# Mutating a nanobody against methionine–tRNA ligase

The target is bacterial methionine–tRNA ligase.

Target sequence: MITIDDFSKVEFKVGTVLEAEEVPGSDKLIKQIVDFGDEKRQILSGIKQWYKPKQLTGKQFVYVTNLEPRTMMGLQSQGMLLCADGKKPIPLKPSSKVPPGSKIR

Starting nanobody, numbered sequentially rather than by an antibody scheme: QVQLVESGGGLVQAGGSLRLSCVVSGSISSDTETGWYRQAPGKQRELVAAISSDGRTNYVDSVKGRFTISKDNAKKTVYLQMNSLKPEDTADYFCNLIIFGFYIQDVWGQGTQVTVSS

Predicted starting complex, target first:
């Protein structure tokens, strides 16, 4: 069991994917440029096996935004796309369009 | 847990060759991507070469045709063959492993120095 204080340590935001592309030399990673309203971030996600970049562009998803940045295949990743895990990862979306950077509670 | 140990660095004259090795120890999943990075004094670490889980390779333009990345899965070792070395290749060289499990993990080695004298 976690407390509300524990839950509050994670920052979740809705982001809009402005651009997406495959990562050279990777068969796992898709790079996204994600709009969070007051900033844009580069985020890498291990979903290439199931998705093409064009399926992500223009869409909104839920991201964790306060993880330590990571270097993958020479690129920085400044967030984590949240997915329902199963036979394939299904990215989480808001049920309706919201402003980029909308906080999640 | 998972550790990377680089070896094979040293001092070499321009035009010479070196082969770097990166030995992976510990238990890992089969879904990994590996890269060699380098960092010259006062500069940011940059990707030099990468090899995907299915064997596809990628190189930065400055090393294409001179460097070759390869792996031996049985030995859990990734190699960087460096030919036609130039003084500009002088740097610390680092191995990186990306493990695609439930969460993505990245692991770095401690590096091996390559010095190319003119």
């Amino acid at each position: 069991m976690i407390t509300i204080d524990d839950f509050s340590k994670v920052e979740f935001k809705v982001g809009t994917v402005l651009e997406a592309e495959e990562v050279p030399g990777s068969d796992k990673l898709i790079k996204q440029i994600v709009d969070f309203g007051d900033e844009k971030r580069q985020i890498l996600s291990g979903i290439k096996q199931w998705y093409k970049p064009k399926q992500l562009t223009g869409k909104q998803f839920v991201y964790v935004t306060n993880l330590e940045p990571r270097t993958m295949m020479g690129l920085q990743s400044q967030g984590m796309l949240l997915c329902a895990d199963g036979k394939k990862p299904i990215p989480l979306k808001p049920s309706s369009k919201v402003p980029p950077g909308s906080k999640i509670r | 847990q998972v550790q990377l140990v680089e070896s094979g660095g040293g001092l070499v004259q321009a035009g010479g060759s070196l082969r770097l090795s990166c030995v992976v120890s510990g238990s890992i999943s089969s879904d990994t991507e590996t890269g060699w990075y380098r960092q010259a004094p006062g500069k940011q670490r940059e990707l030099v070469a990468a090899i995907s889980s299915d064997g596809r390779t990628n190189y930065v333009d400055s090393v294409k045709g001179r460097f070759t990345i390869s792996k031996d899965n049985a030995k859990k070792t990734v190699y960087l063959q460096m030919n036609s070395l130039k003084p500009e290749d002088t740097a610390d060289y680092f191995c990186n492993l990306i493990i695609f499990g439930f969460y993505i993990q990245d692991v770095w080695g401690q590096g091996t120095q390559v010095t190319v004298s003119s």

All structures and binding outcomes here are computed, not measured.

## Round 1: Glu33Lys

Problem: Would Glu33Lys, in the binder's CDR1, hurt predicted binding?

Solution: Yes, it's predicted to hurt badly. Glu33 hydrogen-bonds to the target's Ser26 and Asp27 backbone and rests against Lys28 and Met73. With lysine, the model cannot place the binder reliably. A positive charge might suit nearby Asp27, but lysine's side chain cannot accept hydrogen bonds as glutamate's does.

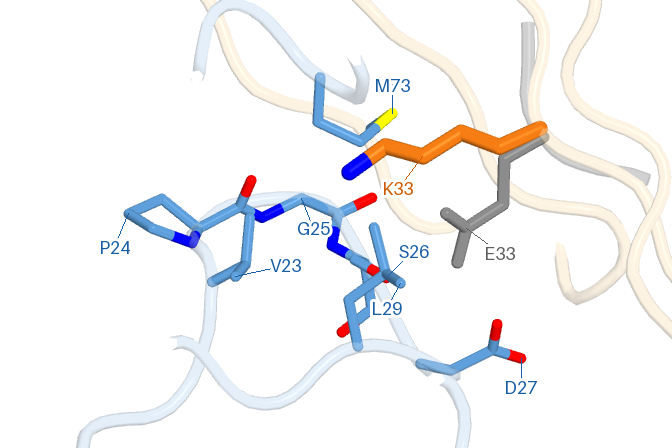
Glu33Lys overlaid on the earlier pose near Ser26, Asp27 and Met73, with the old side chain gray, the new one orange and target residues blue. Only one of the repeated predictions is pictured each time, with dashes for its possible hydrogen bonds; the text counts only contacts that most of the models share.

## Round 2: Asp106Trp

Problem: If we make Asp106Trp in CDR3, do we lose predicted affinity?

Solution: Yes, predicted affinity falls sharply. Asp106 only grazes Arg70 and Thr71 on a target strand, and the tryptophan variant has no dependable pose. The large ring may simply not fit there.

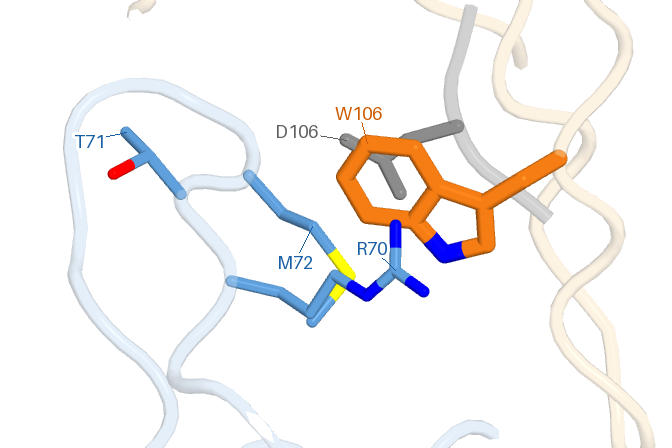
Asp106Trp beside the target's Arg70, Thr71 and Met72.

## Round 3: Phe100Glu

Problem: After Phe100Glu in CDR3, how well is the binder expected to bind?

Solution: Probably far less well than before. Phe100 lies against the target's Lys28 and Leu29, and glutamate leaves the binder's placement uncertain. Despite the lysine's charge, this patch seems to favor a ring that covers nonpolar carbons.

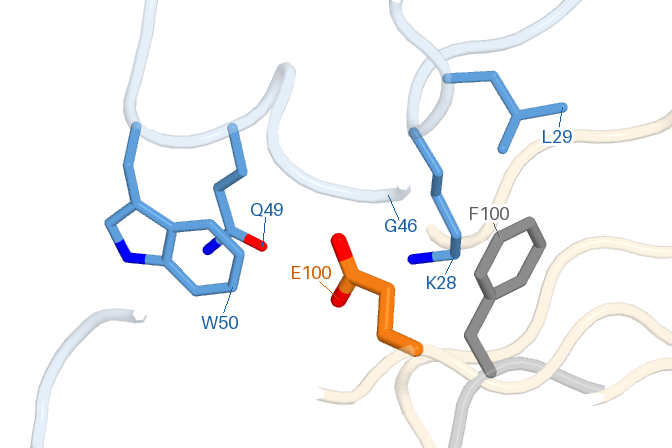
Phe100Glu with the target's Lys28, Leu29 and Gly46.

## Round 4: Glu33Ala

Problem: Good or bad for predicted binding: Glu33Ala?

Solution: Very bad, by prediction. Alanine cannot make Glu33's hydrogen bonds to the target loop at Ser26 and Asp27, and no convincing complex emerges. Removing glutamate is apparently damaging even without reversing the charge.

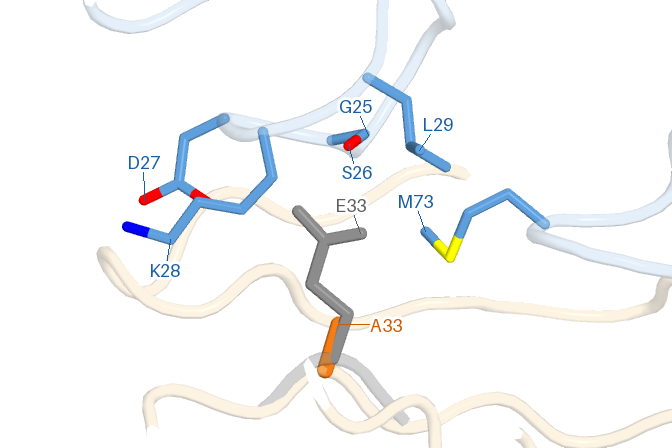
Glu33Ala overlaid on the earlier pose near the target's Ser26, Asp27 and Lys28.

## Round 5: Asn58Met

Problem: What does Asn58Met, in CDR2, do to predicted affinity?

Solution: It raises predicted affinity, giving us a new working design. Asn58 sits against the target's Pro24, whereas methionine only brushes Pro24 and Gly25. A nonpolar side chain may suit the proline, but such faint contacts don't explain the gain.

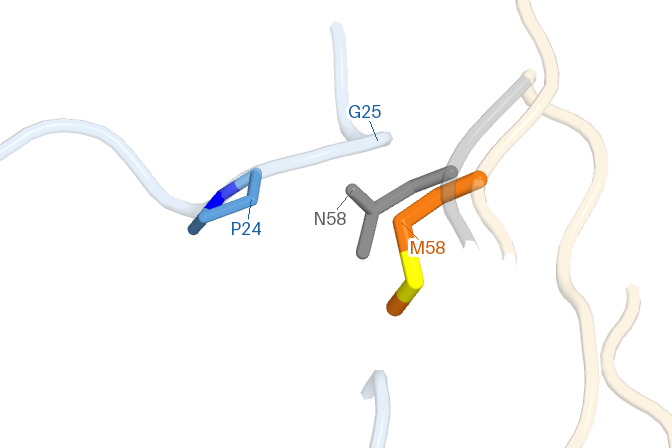
Asn58Met beside the target's Pro24 and Gly25.

## Round 6: Asp31Phe

Problem: True or false: Asp31Phe, in CDR1, would cost some predicted binding.

Solution: True, and the predicted loss is large. Asp31 forms a salt bridge with the target's Lys28. Phenylalanine still touches that lysine but cannot pair with its charge, which suggests that contact alone is not enough.

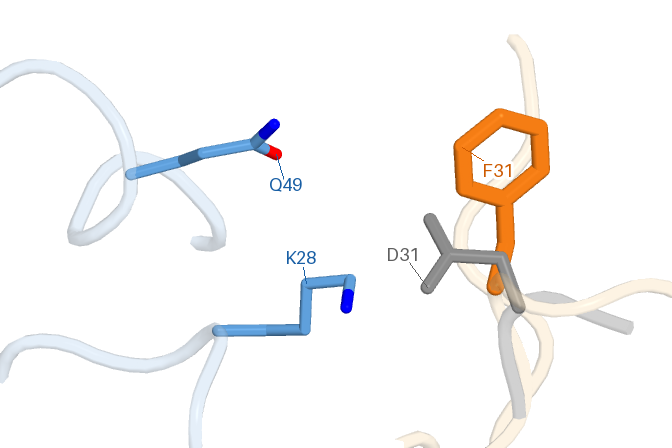
Asp31Phe with the target's Lys28 and Gln49.

## Round 7: Asp54Lys

Problem: Would Asp54Lys, in CDR2, hurt predicted binding?

Solution: No, it should actually help. Asp54 puts a negative charge close to the target's Asp27. Lysine keeps the contact and the backbone hydrogen bond while removing that repulsion, the likely source of the gain.

The binder's neighboring residues adjust too: Ser52 takes over from Ser53 in hydrogen-bonding to Asp27, and Arg56 reaches the target's Gly25. Lys54 joins Met58 in the working design.

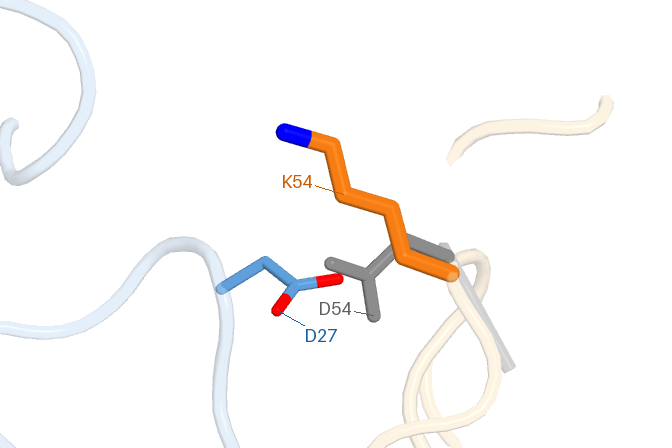
Asp54Lys beside the target's Asp27.

## Round 8: Glu33Tyr

Problem: If we make Glu33Tyr, do we lose predicted affinity?

Solution: Yes, predicted affinity drops steeply. In the working design, Glu33 hydrogen-bonds to the target's Ser26 and the backbone of Asp27 and Lys28. With tyrosine, the model finds no trustworthy arrangement. One hydroxyl on a bulky ring seems a poor substitute for a carboxylate.

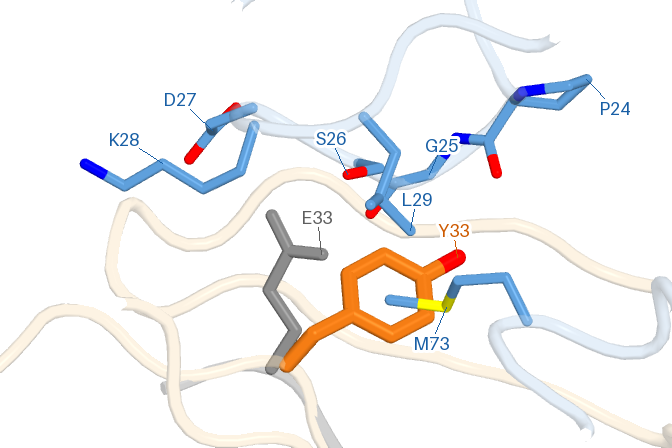
Glu33Tyr overlaid on the earlier pose near the target's Ser26, Asp27 and Lys28.

## Round 9: Ser30Gly, Ile98Val, Phe100Tyr and Asp106Ser

Problem: After Ser30Gly in CDR1 plus Ile98Val, Phe100Tyr and Asp106Ser in CDR3, how well is the binder expected to bind?

Solution: Probably better than before, and all four enter the working design. Position 30 has no lasting target contact either way. The shorter Val98 keeps the target's Met72 but lets go of Met73, while Tyr100 covers Lys28 and Leu29 as phenylalanine did. Asp106 had by now formed a salt bridge with the target's Arg70; serine instead leans on Arg70 and hydrogen-bonds to Thr71's backbone.

Elsewhere, the binder's Ser53 gains hydrogen bonds to Asp27 and Met58 settles against Gly25, while Glu33, Tyr37 and Leu47 each give up an interaction. With the mutations arriving together, none can take the credit alone.

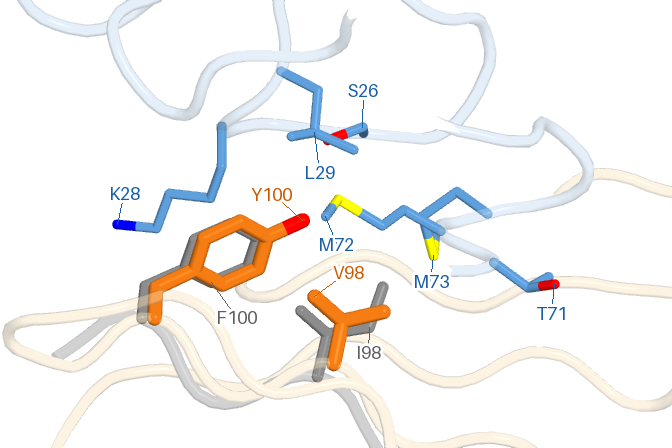
Phe100Tyr and Ile98Val with the target's Lys28, Leu29, Met72 and Met73.

## Round 10: Tyr100Phe

Problem: Good or bad for predicted binding: Tyr100Phe?

Solution: Neither, according to the model, so Tyr100 stays. Phenylalanine covers the same target residues, Lys28 and Leu29, and adds Gly46, while the binder's Met58 slips off Gly25. The hydroxyl looks dispensable and probably did not drive the previous gain.

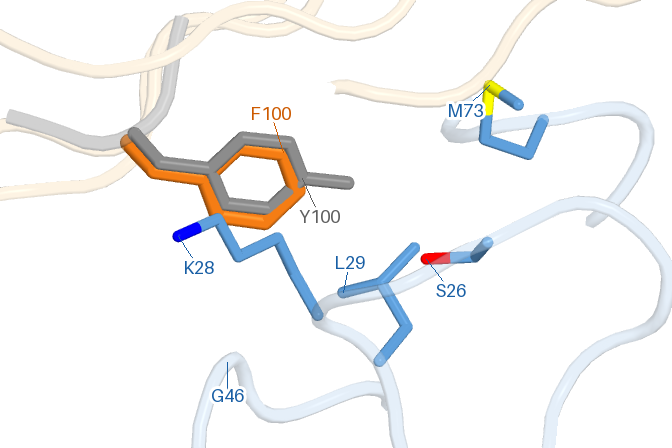
Tyr100Phe with the target's Lys28, Leu29 and Gly46.

## Round 11: Ala50Gly

Problem: What does Ala50Gly, in CDR2, do to predicted affinity?

Solution: It leaves predicted affinity about the same. Alanine's methyl group meets the target's Met73, which glycine hardly reaches, and the binder's Met58 loses touch with Pro24. These contacts appear to contribute little. We keep Ala50.

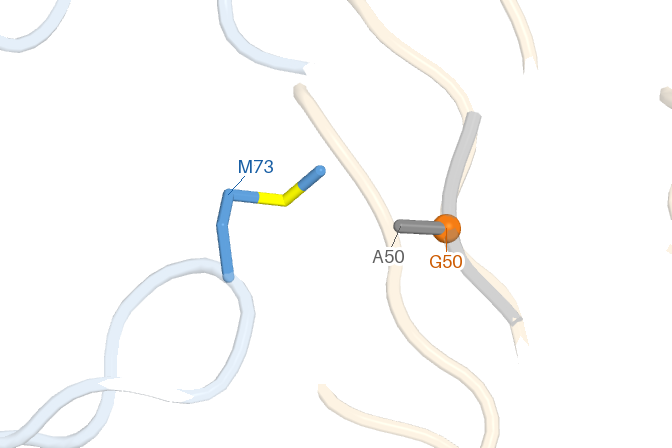
Ala50Gly beside the target's Met73.

## Round 12: Ser106Gly

Problem: True or false: Ser106Gly would cost some predicted binding.

Solution: True, predicted binding weakens. Ser106 touches the target's Arg70 and hydrogen-bonds to Thr71's backbone, whereas glycine holds neither. The binder's Met58 also leaves Gly25. The lost hydrogen bond may matter, as may the flexibility glycine adds to CDR3.

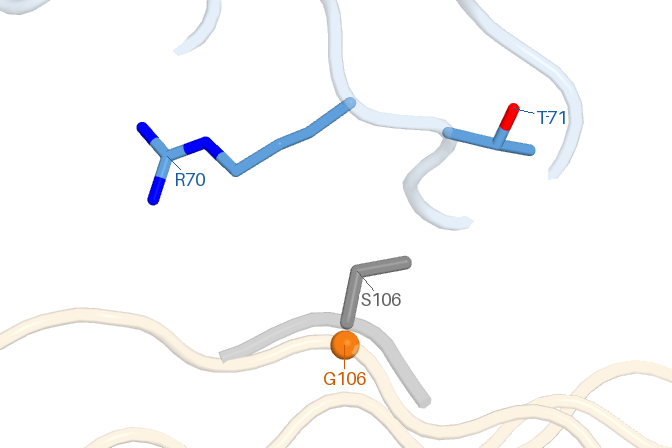
Ser106Gly with the target's Arg70 and Thr71.

## Round 13: Asn96Gln

Problem: Would Asn96Gln, in CDR3, hurt predicted binding?

Solution: No, likely no real effect. Asn96 only skims the target's Thr71, while the longer glutamine hydrogen-bonds to its backbone. The binder's Tyr37 also regains a backbone bond to Met73, but Ser106 loses its hold on Arg70 and Thr71. One partner for Thr71 seems to replace another, and we keep Asn96.

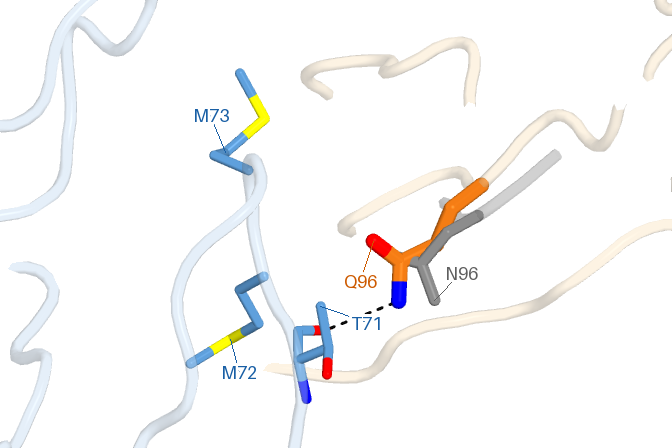
Asn96Gln with the target's Thr71, Met72 and Met73.

## Round 14: Glu33Ser

Problem: If we make Glu33Ser, do we lose predicted affinity?

Solution: Yes, predicted affinity falls, though less drastically than with the other replacements here, which were made in earlier designs. Serine loses glutamate's hydrogen bonds to the target loop and just brushes Met73. The binder's Ser52, Lys54 and Arg56 also lose polar interactions with the target's Asp27, so Glu33 may help position that loop against CDR2.

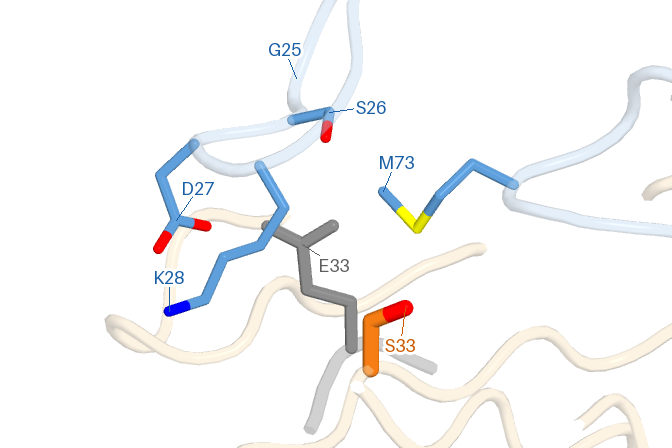
Glu33Ser with the target's Ser26, Asp27, Lys28 and Met73.

## Round 15: Asp31Glu

Problem: After Asp31Glu, how well is the binder expected to bind?

Solution: Probably about as well as before. Glutamate preserves both the contact and the salt bridge with the target's Lys28. Set beside the phenylalanine result, this suggests that charge matters more than exact length. Asp31 stays.

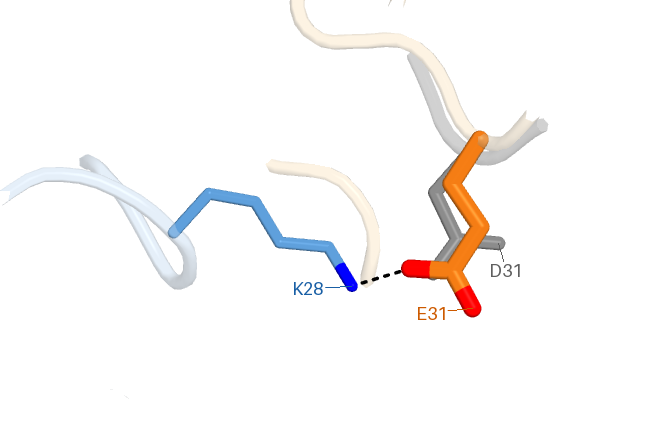
Asp31Glu beside the target's Lys28.

## Round 16: Ile104Met

Problem: Good or bad for predicted binding: Ile104Met, in CDR3?

Solution: Neither, by prediction, so we keep Ile104. Both residues rest against the target's Met72 and hydrogen-bond to Arg70 through their own backbone, which needs no particular side chain. Methionine also reaches Leu29, and the binder's Tyr37 and Tyr100 pick up interactions, but these extras bring no clear benefit.

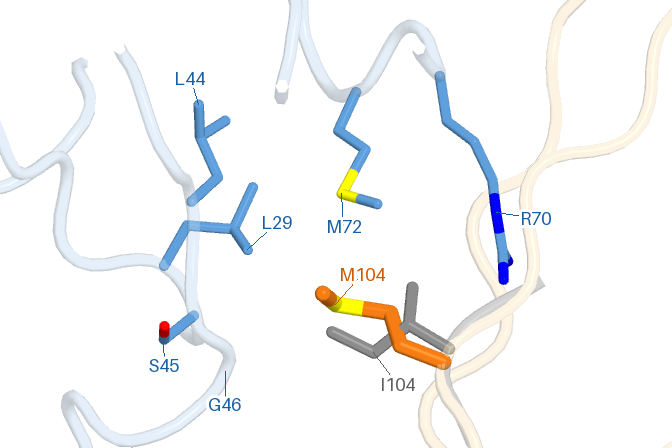
Ile104Met with the target's Leu29, Arg70 and Met72.

## Round 17: Tyr100Arg

Problem: What does Tyr100Arg do to predicted affinity?

Solution: It greatly reduces predicted affinity, so Tyr100 stays. The ring that covers the target's Lys28 and Leu29 is gone, and the model no longer settles on a complex. Arginine may repel Lys28, but glutamate fares very poorly too, so losing the aromatic surface is the likelier shared cause.

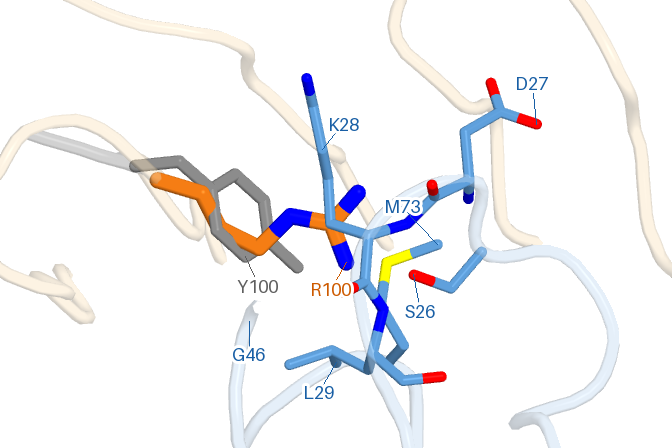
Tyr100Arg overlaid on the earlier pose near the target's Lys28, Leu29 and Gly46.

## The final design

The best design overall comes from round 9 and carries Ser30Gly, Asp54Lys, Asn58Met, Ile98Val, Phe100Tyr and Asp106Ser. It is predicted to bind far better than the starting nanobody, with a confidently modelled interface.

Final sequence: QVQLVESGGGLVQAGGSLRLSCVVSGSISGDTETGWYRQAPGKQRELVAAISSKGRTMYVDSVKGRFTISKDNAKKTVYLQMNSLKPEDTADYFCNLVIYGFYIQSVWGQGTQVTVSS

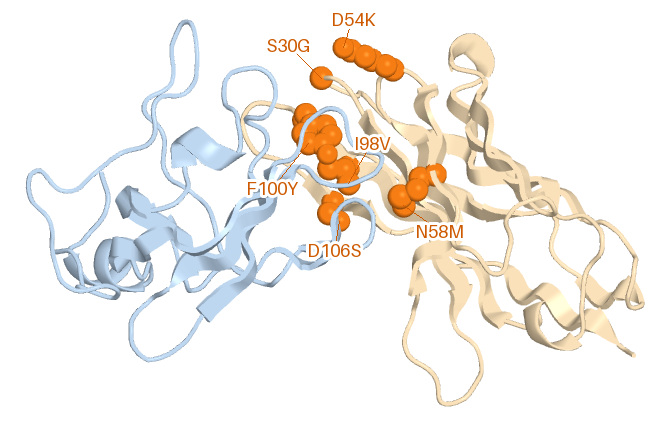
The final complex, with the target pale blue, the binder pale orange and side chains that differ from the start as orange spheres.

## What this target wants

At the target loop from Pro24 to Leu29, the predictions favor a binder with glutamate at 33 for hydrogen bonding, either acidic residue at 31 to pair with Lys28, and phenylalanine or tyrosine at 100 to cover Lys28 and Leu29. In CDR2, they prefer lysine to aspartate at 54, beside the target's Asp27, and methionine to asparagine at 58.

Along the target strand from Arg70 to Met72, they favor a small polar residue such as serine at binder position 106. Nonpolar side chains at 98 and 104 meet Met72, with isoleucine and methionine about equal at 104. The swaps tried at 50 and 96 make little difference.

The predictions argue against replacing the binder's Glu33, losing the negative charge at 31, placing an acid at 54, putting either charge at 100, or using tryptophan or glycine at 106.